Client: What is the starting design, and how does it sit on its target?

The target is ribonuclease VapC from Actinomycetota: MRRVFVDTGAFVAMRNRAEIEHLAARRTMGALIEAGVGLFTSNYVVAETYTALLVRAGRGEAVAWGTAFRAGRALELVRVDERVEDEAWSIIVAHQDKAWSYVDATSFALMEREGTDEAFAFDRDFTQRGLRVHPRASS

The starting binder is a nanobody: EVQLVESGGGLVQAGGSLRLSCAASGSISNIDVMGWYRQAPGKQRVVVASINSGGSTEYSNSVKGRFTISRDNAKNTVYLQMNSLKPEDTAVYYCWLAINAFFYYWGQGTQVTVSS

Modelled complex:
């Protein structure tokens, strides 16, 4: 089964109708579900998403997102453990010319450990990493 | 497409009760959670209560013990029983739901006014 990692920007775009990528995010998720892919994310992305929604959309929206996320069963939550954290740090040190966040580095390490190169993301760091990013850029 | 229709709002005296209903219709599949926000004039929306498909509930502290959320899965309907109402419960109450963890839908809202 194909597995696709879901990044913070995708969650925010799906939840917040005011996001410029909202419609693109909905179409992308619909296509991924239709293709039968396994969706997963990390506990670090969950924390980052909650904070992003809290800042951009307010506490009510952040809590409602978290409530739906915790109730949902369509997406697998994979925990960043010490081994993933160690690999993430190695990625950061090895790419001195990049300004990847700690969360992005843990996402890259987790994806490698899970054996996938596919992500649902809007952050250019995923493209810079050489990953297959959904949605694909249109010409 | 999913449509949400709230009903049951109105004017009530402090100490009274109201029961809100929200019916979901349209292209409905896995509803993971249904819930209620409220928004008082000039304030942010706050979560009031939620219920998942297995019947587990969560409440804000300000309503715990006074409000009860329940769900009729056959009718795709969520209810909010509001007892011991206080003037600070005055707000527009919005229902919302999530389908397949990611597809969110919101109602138009129903006014609840609690007079002292």
């Amino acid at each position: 089964m194909r597995r696709v990692f879901v990044d913070t920007g995708a969650f925010v775009a799906m939840r917040n109708r005011a996001e410029i990528e909202h419609l693109a995010a909905r179409r992308t998720m619909g296509a991924l579900i239709e293709a039968g892919v396994g969706l997963f994310t990390s506990n670090y992305v969950v924390a980052e998403t909650y904070t992003a929604l809290l800042v951009r959309a307010g506490r009510g929206e952040a809590v409602a997102w978290g409530t739906a996320f915790r109730a949902g069963r369509a997406l697998e939550l994979v925990r960043v453990d010490e081994r993933v954290e160690d690999e993430a740090w190695s990625i950061i040190v090895a790419h001195q010319d990049k300004a990847w966040s700690y969360v992005d580095a843990t996402s890259f390490a987790l994806m490698e450990r899970e054996g996938t190169d596919e992500a649902f993301a809007f952050d250019r760091d995923f493209t810079q990493r050489g990953l297959r990013v959904h949605p694909r850029a249109s010409s | 497409e999913v449509q949400l229709v709230e009903s049951g709002g109105g004017l009530v005296q402090a100490g009274g009760s109201l029961r809100l209903s929200c019916a979901a219709s349209g292209s409905i599949s896995n509803i993971d959670v249904m819930g209620w926000y409220r928004q008082a004039p000039g304030k942010q929306r706050v979560v009031v209560a939620s219920i998942n498909s297995g019947g587990s509930t969560e409440y804000s502290n300000s309503v715990k013990g006074r409000f009860t959320i329940s769900r009729d899965n056959a009718k795709n309907t969520v209810y909010l029983q509001m007892n011991s109402l206080k003037p600070e419960d005055t707000a527009v109450y919005y229902c919302w739901l999530a389908i397949n963890a990611f597809f969110y839908y919101w109602g138009q809202g129903t006014q609840v006014t609690v007079s002292s």

Consultant: It lies against a largely helical surface. Every structure and outcome here is computed, and none rests on a binding measurement. Numbering runs sequentially along each chain, without an antibody scheme.

The binder's CDR3 loop supplies three aromatic rings. Phe102 rests on the target's Phe11, Met29 and Leu75, Phe103 on its Met14, Met29 and Ile33, and Tyr104 on its Met14, Arg15, Trp65 and Ala68. The binder's Val33, Val47 and Trp96 cover the target's helix from Val63 to Ala68. In the framework, Tyr37 hydrogen-bonds to the target's Arg15 and Glu61, and Arg45 forms a salt bridge with that glutamate.

Client: The first round changes the binder twice: glycine in place of Asp32 and arginine in place of Ser50. What happens?

Consultant: It ranks far lower than the start, with no reliable pose. Asp32, in CDR1, lies against the target's Ala71 and Gly72, while Ser50, in CDR2, grazes its Thr67. Glycine removes a contacting side chain and arginine may crowd the helix, but their effects can't be separated.

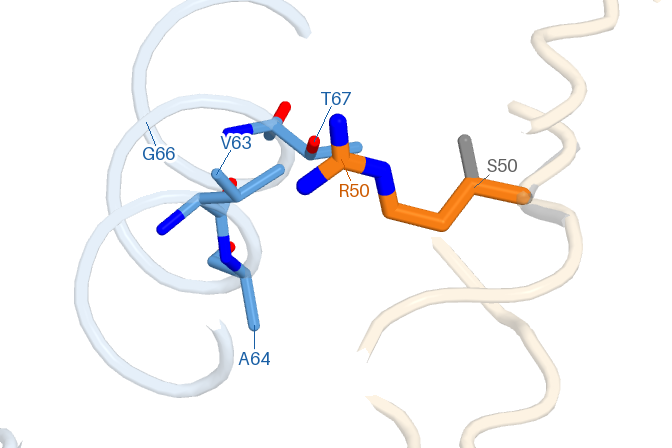
Arginine in place of Ser50, overlaid on the earlier pose near the target's Val63, Ala64, Gly66 and Thr67, with the old side chain gray, the new orange and target residues blue. Here and below, any dashes link polar atoms that lie close in one sampled model; the text follows the consensus of the predictions, so the two can differ.

Client: What about glycine in place of Glu58?

Consultant: That ranks lower, and its placement is uncertain. This CDR2 glutamate only brushes the target's Thr67, so the contacts explain little. Glycine may loosen the backbone.

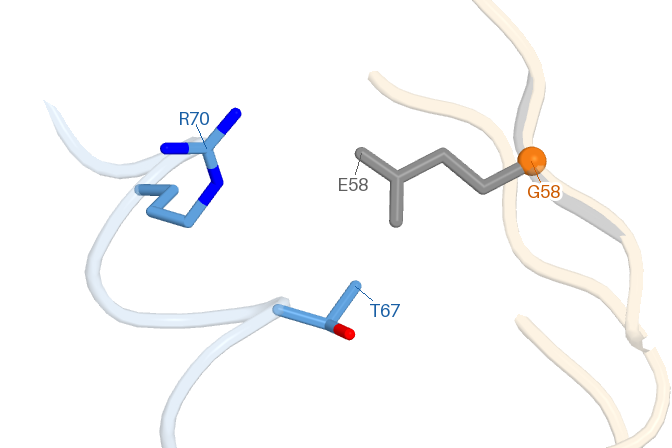
Glycine in place of Glu58, overlaid on the earlier pose near the target's Thr67 and Arg70.

Client: And leucine in place of Trp96, with phenylalanine in place of Tyr104?

Consultant: The pair ranks lower, without a dependable pose. Leucine offers less surface to the target's Ala64 than tryptophan does, and phenylalanine lacks the tyrosine's hydroxyl near the target's Arg15 and Trp65. Either loss could matter.

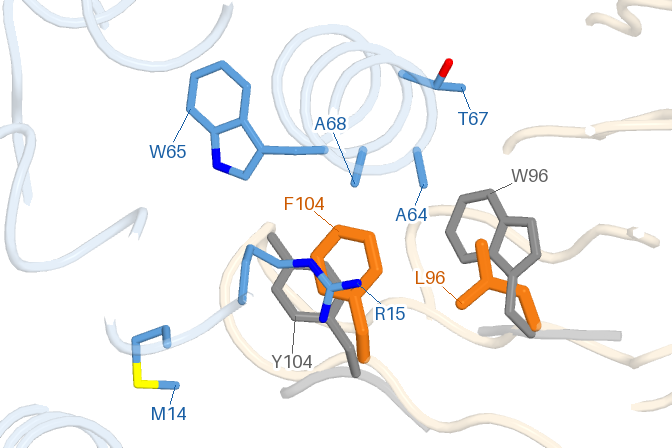
Leucine in place of Trp96 and phenylalanine in place of Tyr104, with the target's Met14, Arg15, Ala64, Trp65, Thr67 and Ala68.

Client: Suppose we put glutamate in place of Ser50 and glycine in place of Tyr104?

Consultant: The design ranks far lower and finds no convincing position. Glycine removes a ring that touches four target residues and supplies nothing instead, while glutamate brings length and charge beside the target's Thr67. Both are plausible causes.

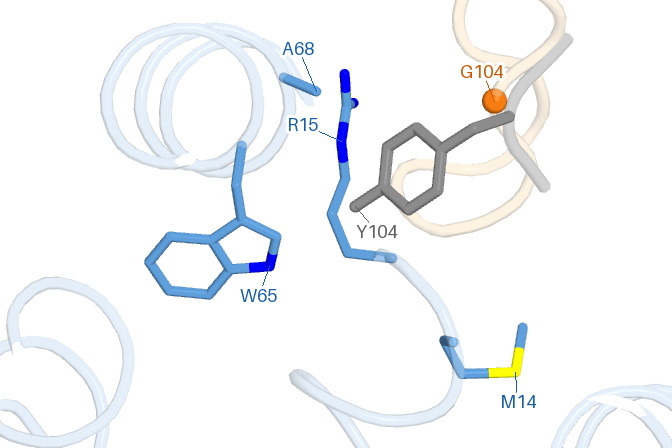
Glycine in place of Tyr104, overlaid on the earlier pose near the target's Met14, Arg15, Trp65 and Ala68.

Client: How does threonine in place of Asn52 fare?

Consultant: It ranks higher and becomes the best design so far. In CDR2, the asparagine skims the target's Ala71, whereas threonine skims its Thr67. The binder's Val33 gains packing on Thr67 too, but Tyr37 loses both hydrogen bonds and its contact with the target's Ala64. A compact, branched side chain may seat better by this helix, though the contacts don't clearly explain the gain.

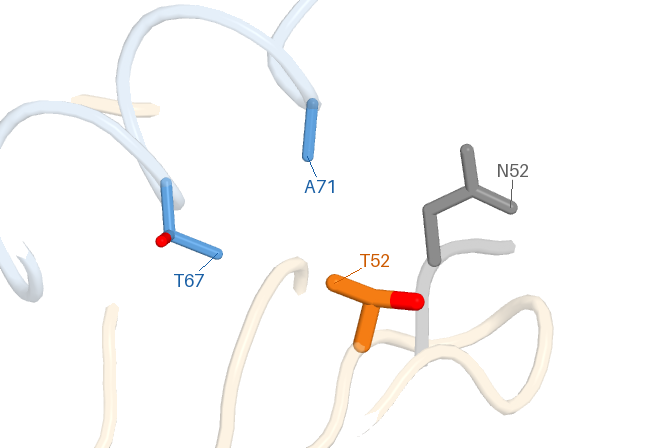
Threonine in place of Asn52, with the target's Thr67 and Ala71.

Client: Building on that, what about aspartate in place of Thr52 and leucine in place of Phe103?

Consultant: Together they rank far lower, leaving the pose unresolved. Phe103 now spreads over the target's Met14, Arg26, Met29, Gly30 and Ile33, which leucine may be too small to cover. Aspartate also replaces the helpful threonine with a charge, so the cause is unclear.

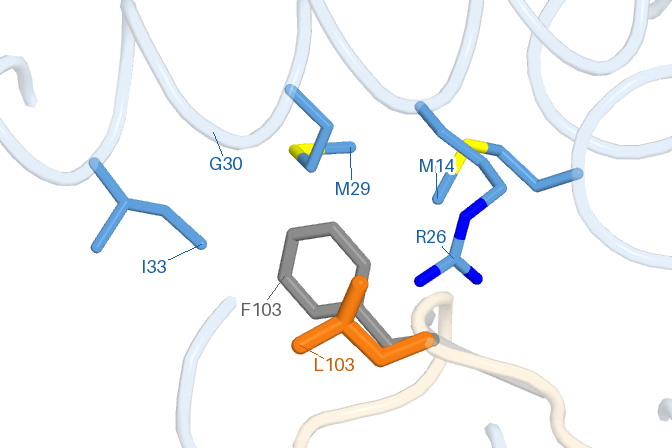
Leucine in place of Phe103, overlaid on the earlier pose near the target's Met14, Arg26, Met29, Gly30 and Ile33.

Client: What comes of leucine in place of Val33 and aspartate in place of Asn100?

Consultant: This also ranks far lower, with no trustworthy pose. Val33 in CDR1 fits against the target's Thr67 and Ala68, where a longer side chain might push the helix away. Asn100 in CDR3 just reaches the target's Ala74, which offers no partner for a charge.

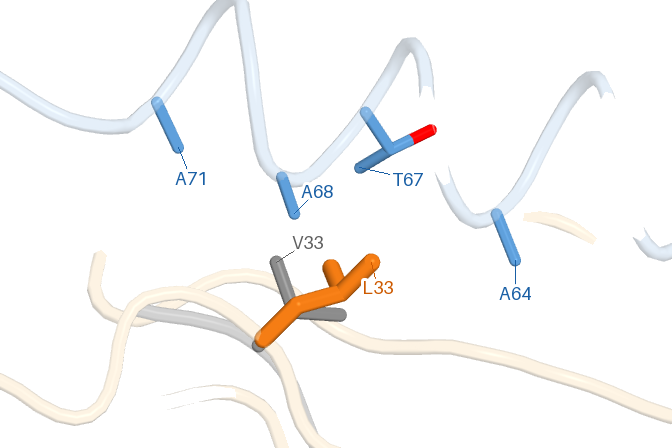
Leucine in place of Val33, overlaid on the earlier pose near the target's Ala64, Thr67, Ala68 and Ala71.

Client: And arginine in place of Ser56, with aspartate in place of Tyr104?

Consultant: That ranks higher, so both join Thr52 in the best design so far. Tyr104 packs on the target's Met14, Arg15 and Ala68, with a backbone hydrogen bond to its Arg26. Aspartate keeps contact with Arg15 and forms salt bridges with both arginines, although the target's like-charged Glu61 is close. Ser56 in CDR2 has no steady contact, and its replacement sits near another positive charge, the target's Arg70.

The pose also shifts. The binder's Asp32, Val33 and Tyr37 gain packing on the target's Gly72, Ala71 and Ala64, respectively. Arg45 loses its salt bridge, Tyr105 its hydrogen bond to the target's Arg26, and Val47 its contact with the target's Gly60. The new salt bridges are an attractive explanation, but neither change is tested alone.

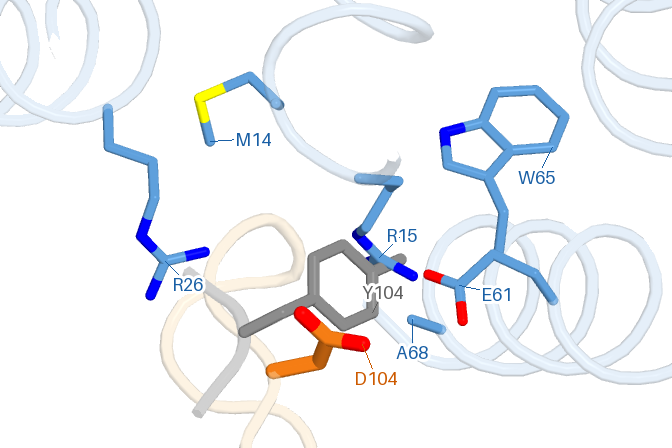
Aspartate in place of Tyr104, with the target's Met14, Arg15, Arg26, Glu61, Trp65 and Ala68.

Client: What does proline in place of Ala101 do?

Consultant: It ranks lower than the best design so far. This CDR3 alanine lightly touches the target's Arg15, Ala68, Phe69 and Gly72. Proline packs on the target's Phe69 and Leu75, and the binder's Phe102 gains contact with the target's Val6 and Met14. However, the backbone hydrogen bond to Arg15 moves from Phe102 to the proline, and the binder's Gln44 loses its bond to the backbone of the target's Arg59. The rigid ring may reshape the loop at a cost that extra packing doesn't repay.

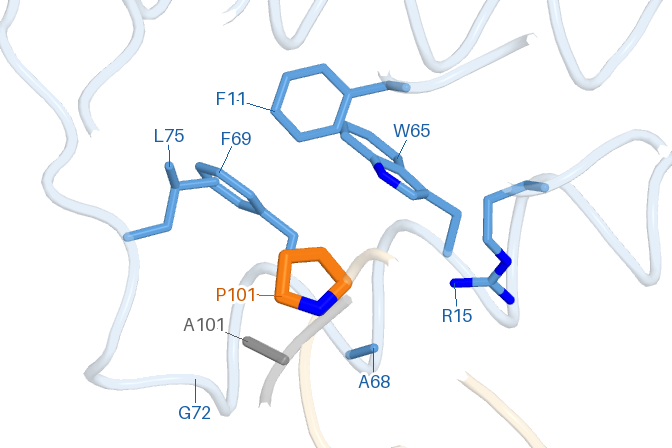
Proline in place of Ala101, with the target's Phe11, Arg15, Trp65, Ala68, Phe69, Gly72 and Leu75.

Client: How about serine in place of Asn100?

Consultant: It ranks about level, and isn't carried forward. Asparagine now packs on the target's Ile33, while serine only grazes its Ala68 and Ala74. The binder's Arg45 regains its salt bridge with the target's Glu61. Either small, neutral residue seems acceptable.

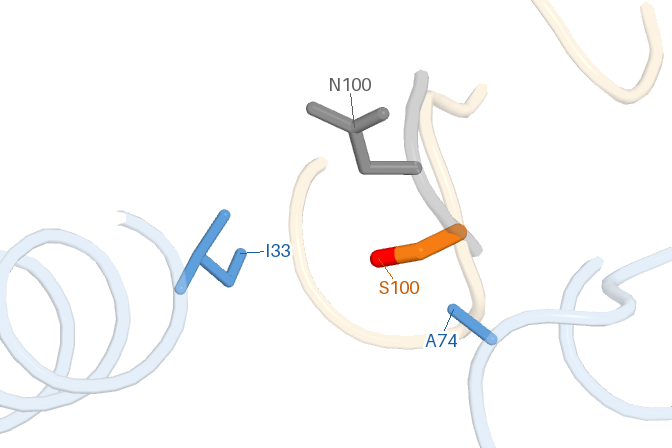
Serine in place of Asn100, with the target's Ile33 and Ala74.

Client: And asparagine in place of Asp32, together with proline in place of Ala101?

Consultant: The combination ranks lower. Asparagine keeps aspartate's contact with the target's Gly72. Proline packs on the target's Phe69 and again takes over Phe102's backbone bond to the target's Arg15. Removing the charge doesn't rescue the proline design.

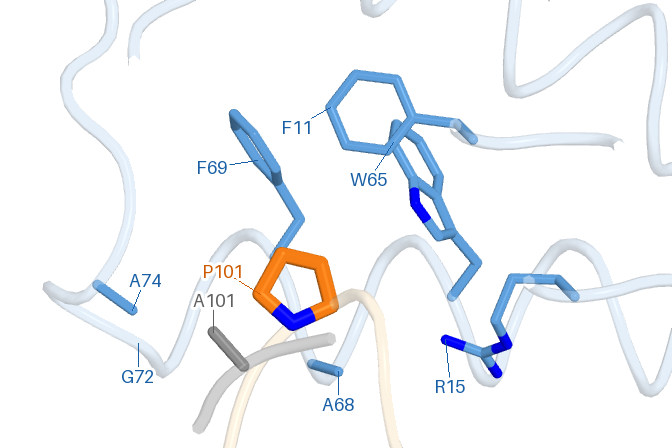
Proline in place of Ala101, with the target's Phe11, Arg15, Trp65, Ala68, Phe69, Gly72 and Ala74.

Client: What if we use phenylalanine in place of Tyr105?

Consultant: It ranks lower. Both rings make only glancing contact from CDR3 with the target's Arg26, so local contacts don't explain the drop. Elsewhere, the binder's Gln44 loses its bond to the target's Arg59, hinting that the hydroxyl indirectly affects how the nanobody sits.

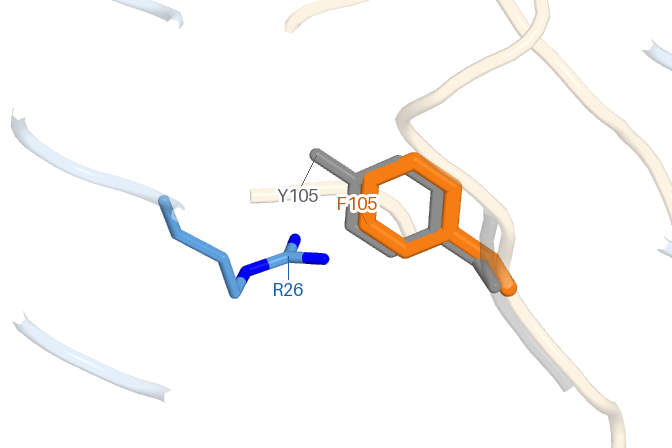
Phenylalanine in place of Tyr105, with the target's Arg26.

Client: What about leucine in place of Val33, with glutamate in place of Asn100?

Consultant: Those rank far lower, and no clear pose emerges. Val33 now lies against the target's Ala68 and Ala71, and Asn100 against its hydrophobic Ile33. As before, a larger residue comes paired with an acid, so crowding and an unpartnered charge are both possible.

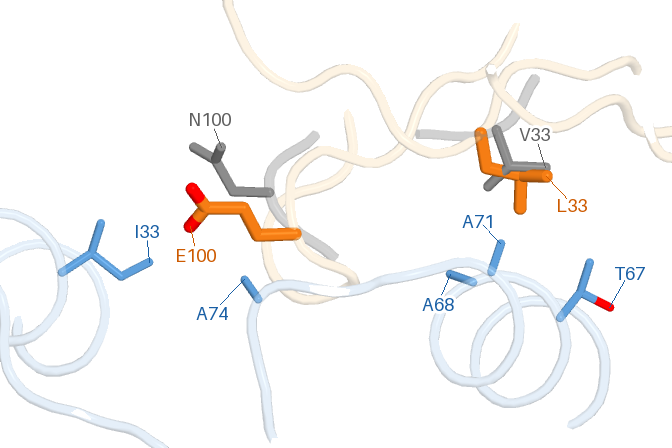
Leucine in place of Val33 and glutamate in place of Asn100, with the target's Ile33, Thr67, Ala68, Ala71 and Ala74.

Client: And glutamine in place of Val33, with tyrosine in place of Phe102?

Consultant: This design ranks far lower and can't be placed with confidence. Phe102 sits among the target's Phe11, Met29, Leu39 and Leu75, an oily pocket where burying a hydroxyl could be costly. Glutamine likewise brings a polar group to the target's Ala68 and Ala71. Either could be responsible.

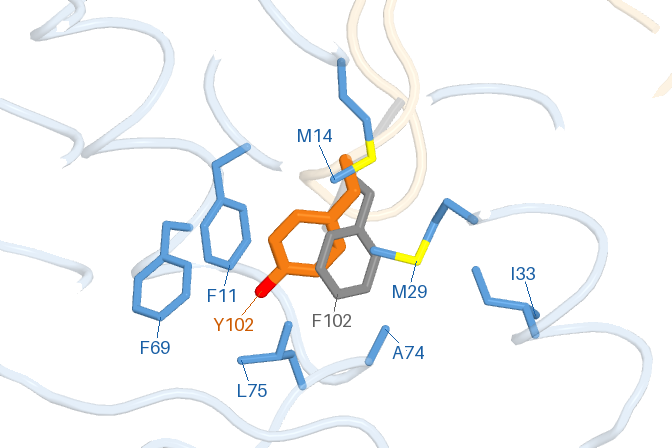
Tyrosine in place of Phe102, with the target's Phe11, Met14, Met29, Ile33, Phe69, Ala74 and Leu75.

Client: How does glutamine in place of Phe103 do?

Consultant: It ranks far lower. The ring packs on the target's Met14, Arg26, Met29 and Gly30, whereas glutamine merely brushes Met14, Arg26 and Ile33. Neighboring Phe102 loses its contact with the target's Leu39 and its backbone bond to the target's Arg15, and the binder's Gln44 loses its hydrogen bond too. This single change suggests that a broad hydrophobic side chain here anchors the loop.

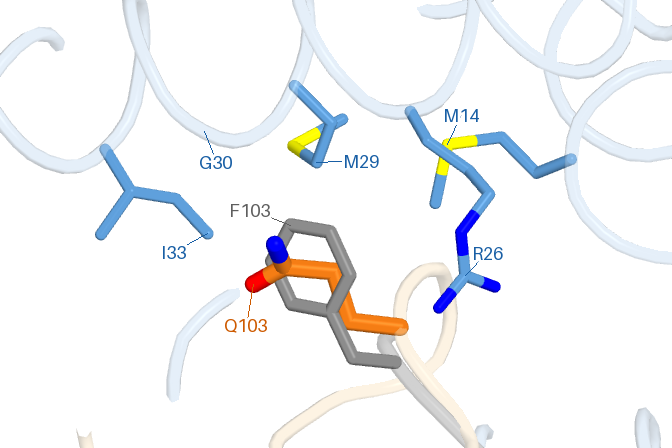
Glutamine in place of Phe103, with the target's Met14, Arg26, Met29, Gly30 and Ile33.

Client: What happens with tryptophan in place of Asp32 and methionine in place of Ser50?

Consultant: They rank far lower, with the pose in doubt. Both add bulk beside the target, at its Gly72 and Thr67 respectively, and either site may lack room.

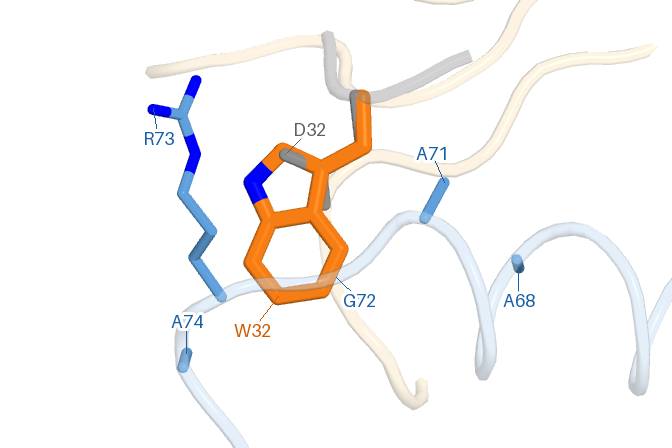
Tryptophan in place of Asp32, with the target's Ala68, Ala71, Gly72, Arg73 and Ala74.

Client: And lysine in place of Ser50?

Consultant: Alone, it ranks far lower and yields no reliable pose. Serine only grazes the target's Thr67. Every longer replacement, whether positive, negative or neutral, appears in a design that ranks far lower. That points to limited space, although only lysine is tested by itself.

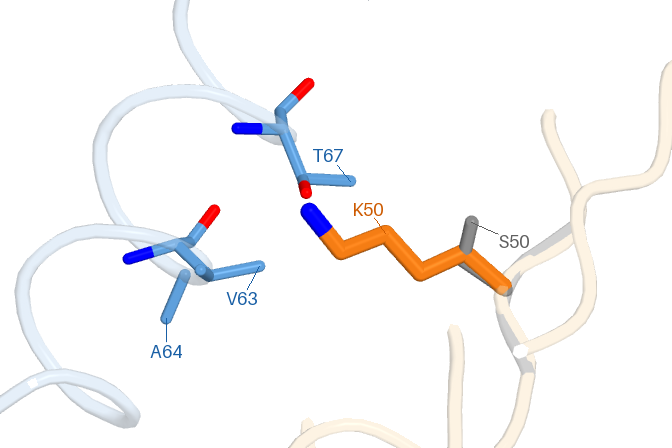
Lysine in place of Ser50, overlaid on the earlier pose near the target's Val63, Ala64 and Thr67.

Client: What about serine in place of Gly54, with proline in place of Ala101?

Consultant: The pair ranks lower. Neither residue at CDR2 position 54 makes steady contact. Proline packs on the target's Phe69 and Leu75, and its backbone bonds to the target's Arg15 and Trp65, but the binder's Phe102 and Gln44 lose their hydrogen bonds. This resembles the result with proline alone.

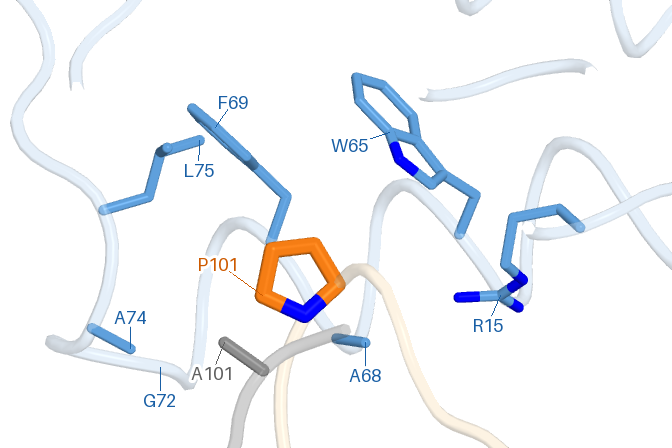
Proline in place of Ala101, with the target's Arg15, Trp65, Ala68, Phe69, Gly72, Ala74 and Leu75.

Client: Which design is best overall?

Consultant: The one with threonine in place of Asn52, arginine in place of Ser56 and aspartate in place of Tyr104. It ranks far higher than the start, though its predicted interface is only moderately confident.

Its sequence is: EVQLVESGGGLVQAGGSLRLSCAASGSISNIDVMGWYRQAPGKQRVVVASITSGGRTEYSNSVKGRFTISRDNAKNTVYLQMNSLKPEDTAVYYCWLAINAFFDYWGQGTQVTVSS

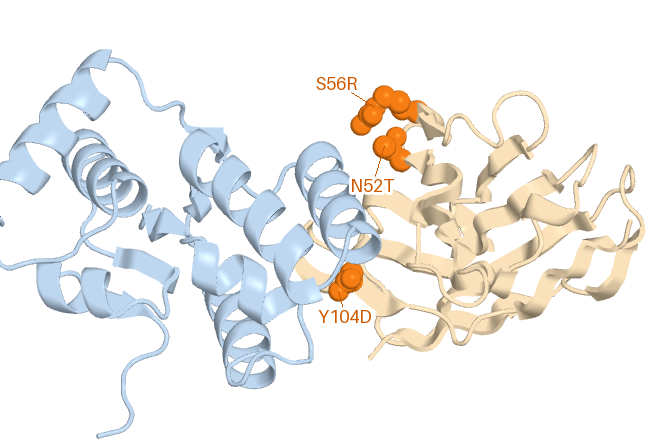
The whole final complex, with the target pale blue, the binder pale orange and the side chains that differ from the start as orange spheres.

Client: So what does this target want from a binder?

Consultant: The predictions favor hydrophobic rings at binder positions 102 and 103, one in the pocket formed by the target's Phe11, Met29, Leu39 and Leu75, the other across its Met14, Arg26, Met29 and Gly30. An acid at 104 can pair with the target's Arg15 and Arg26, though its benefit is seen only alongside the binder's Arg56.

Along the target's helix from Val63 to Ala71, they favor close nonpolar packing from the binder's Val33, Tyr37, Val47 and Trp96, with a small serine at 50 and threonine at 52. Binder position 100 accepts asparagine or serine.

They argue against glutamine at 103, proline at 101, glycine at 58, phenylalanine at 105 and long side chains at 50. Larger residues at 33, acids at 100 and tyrosine at 102 also look risky, but that evidence comes only from paired changes.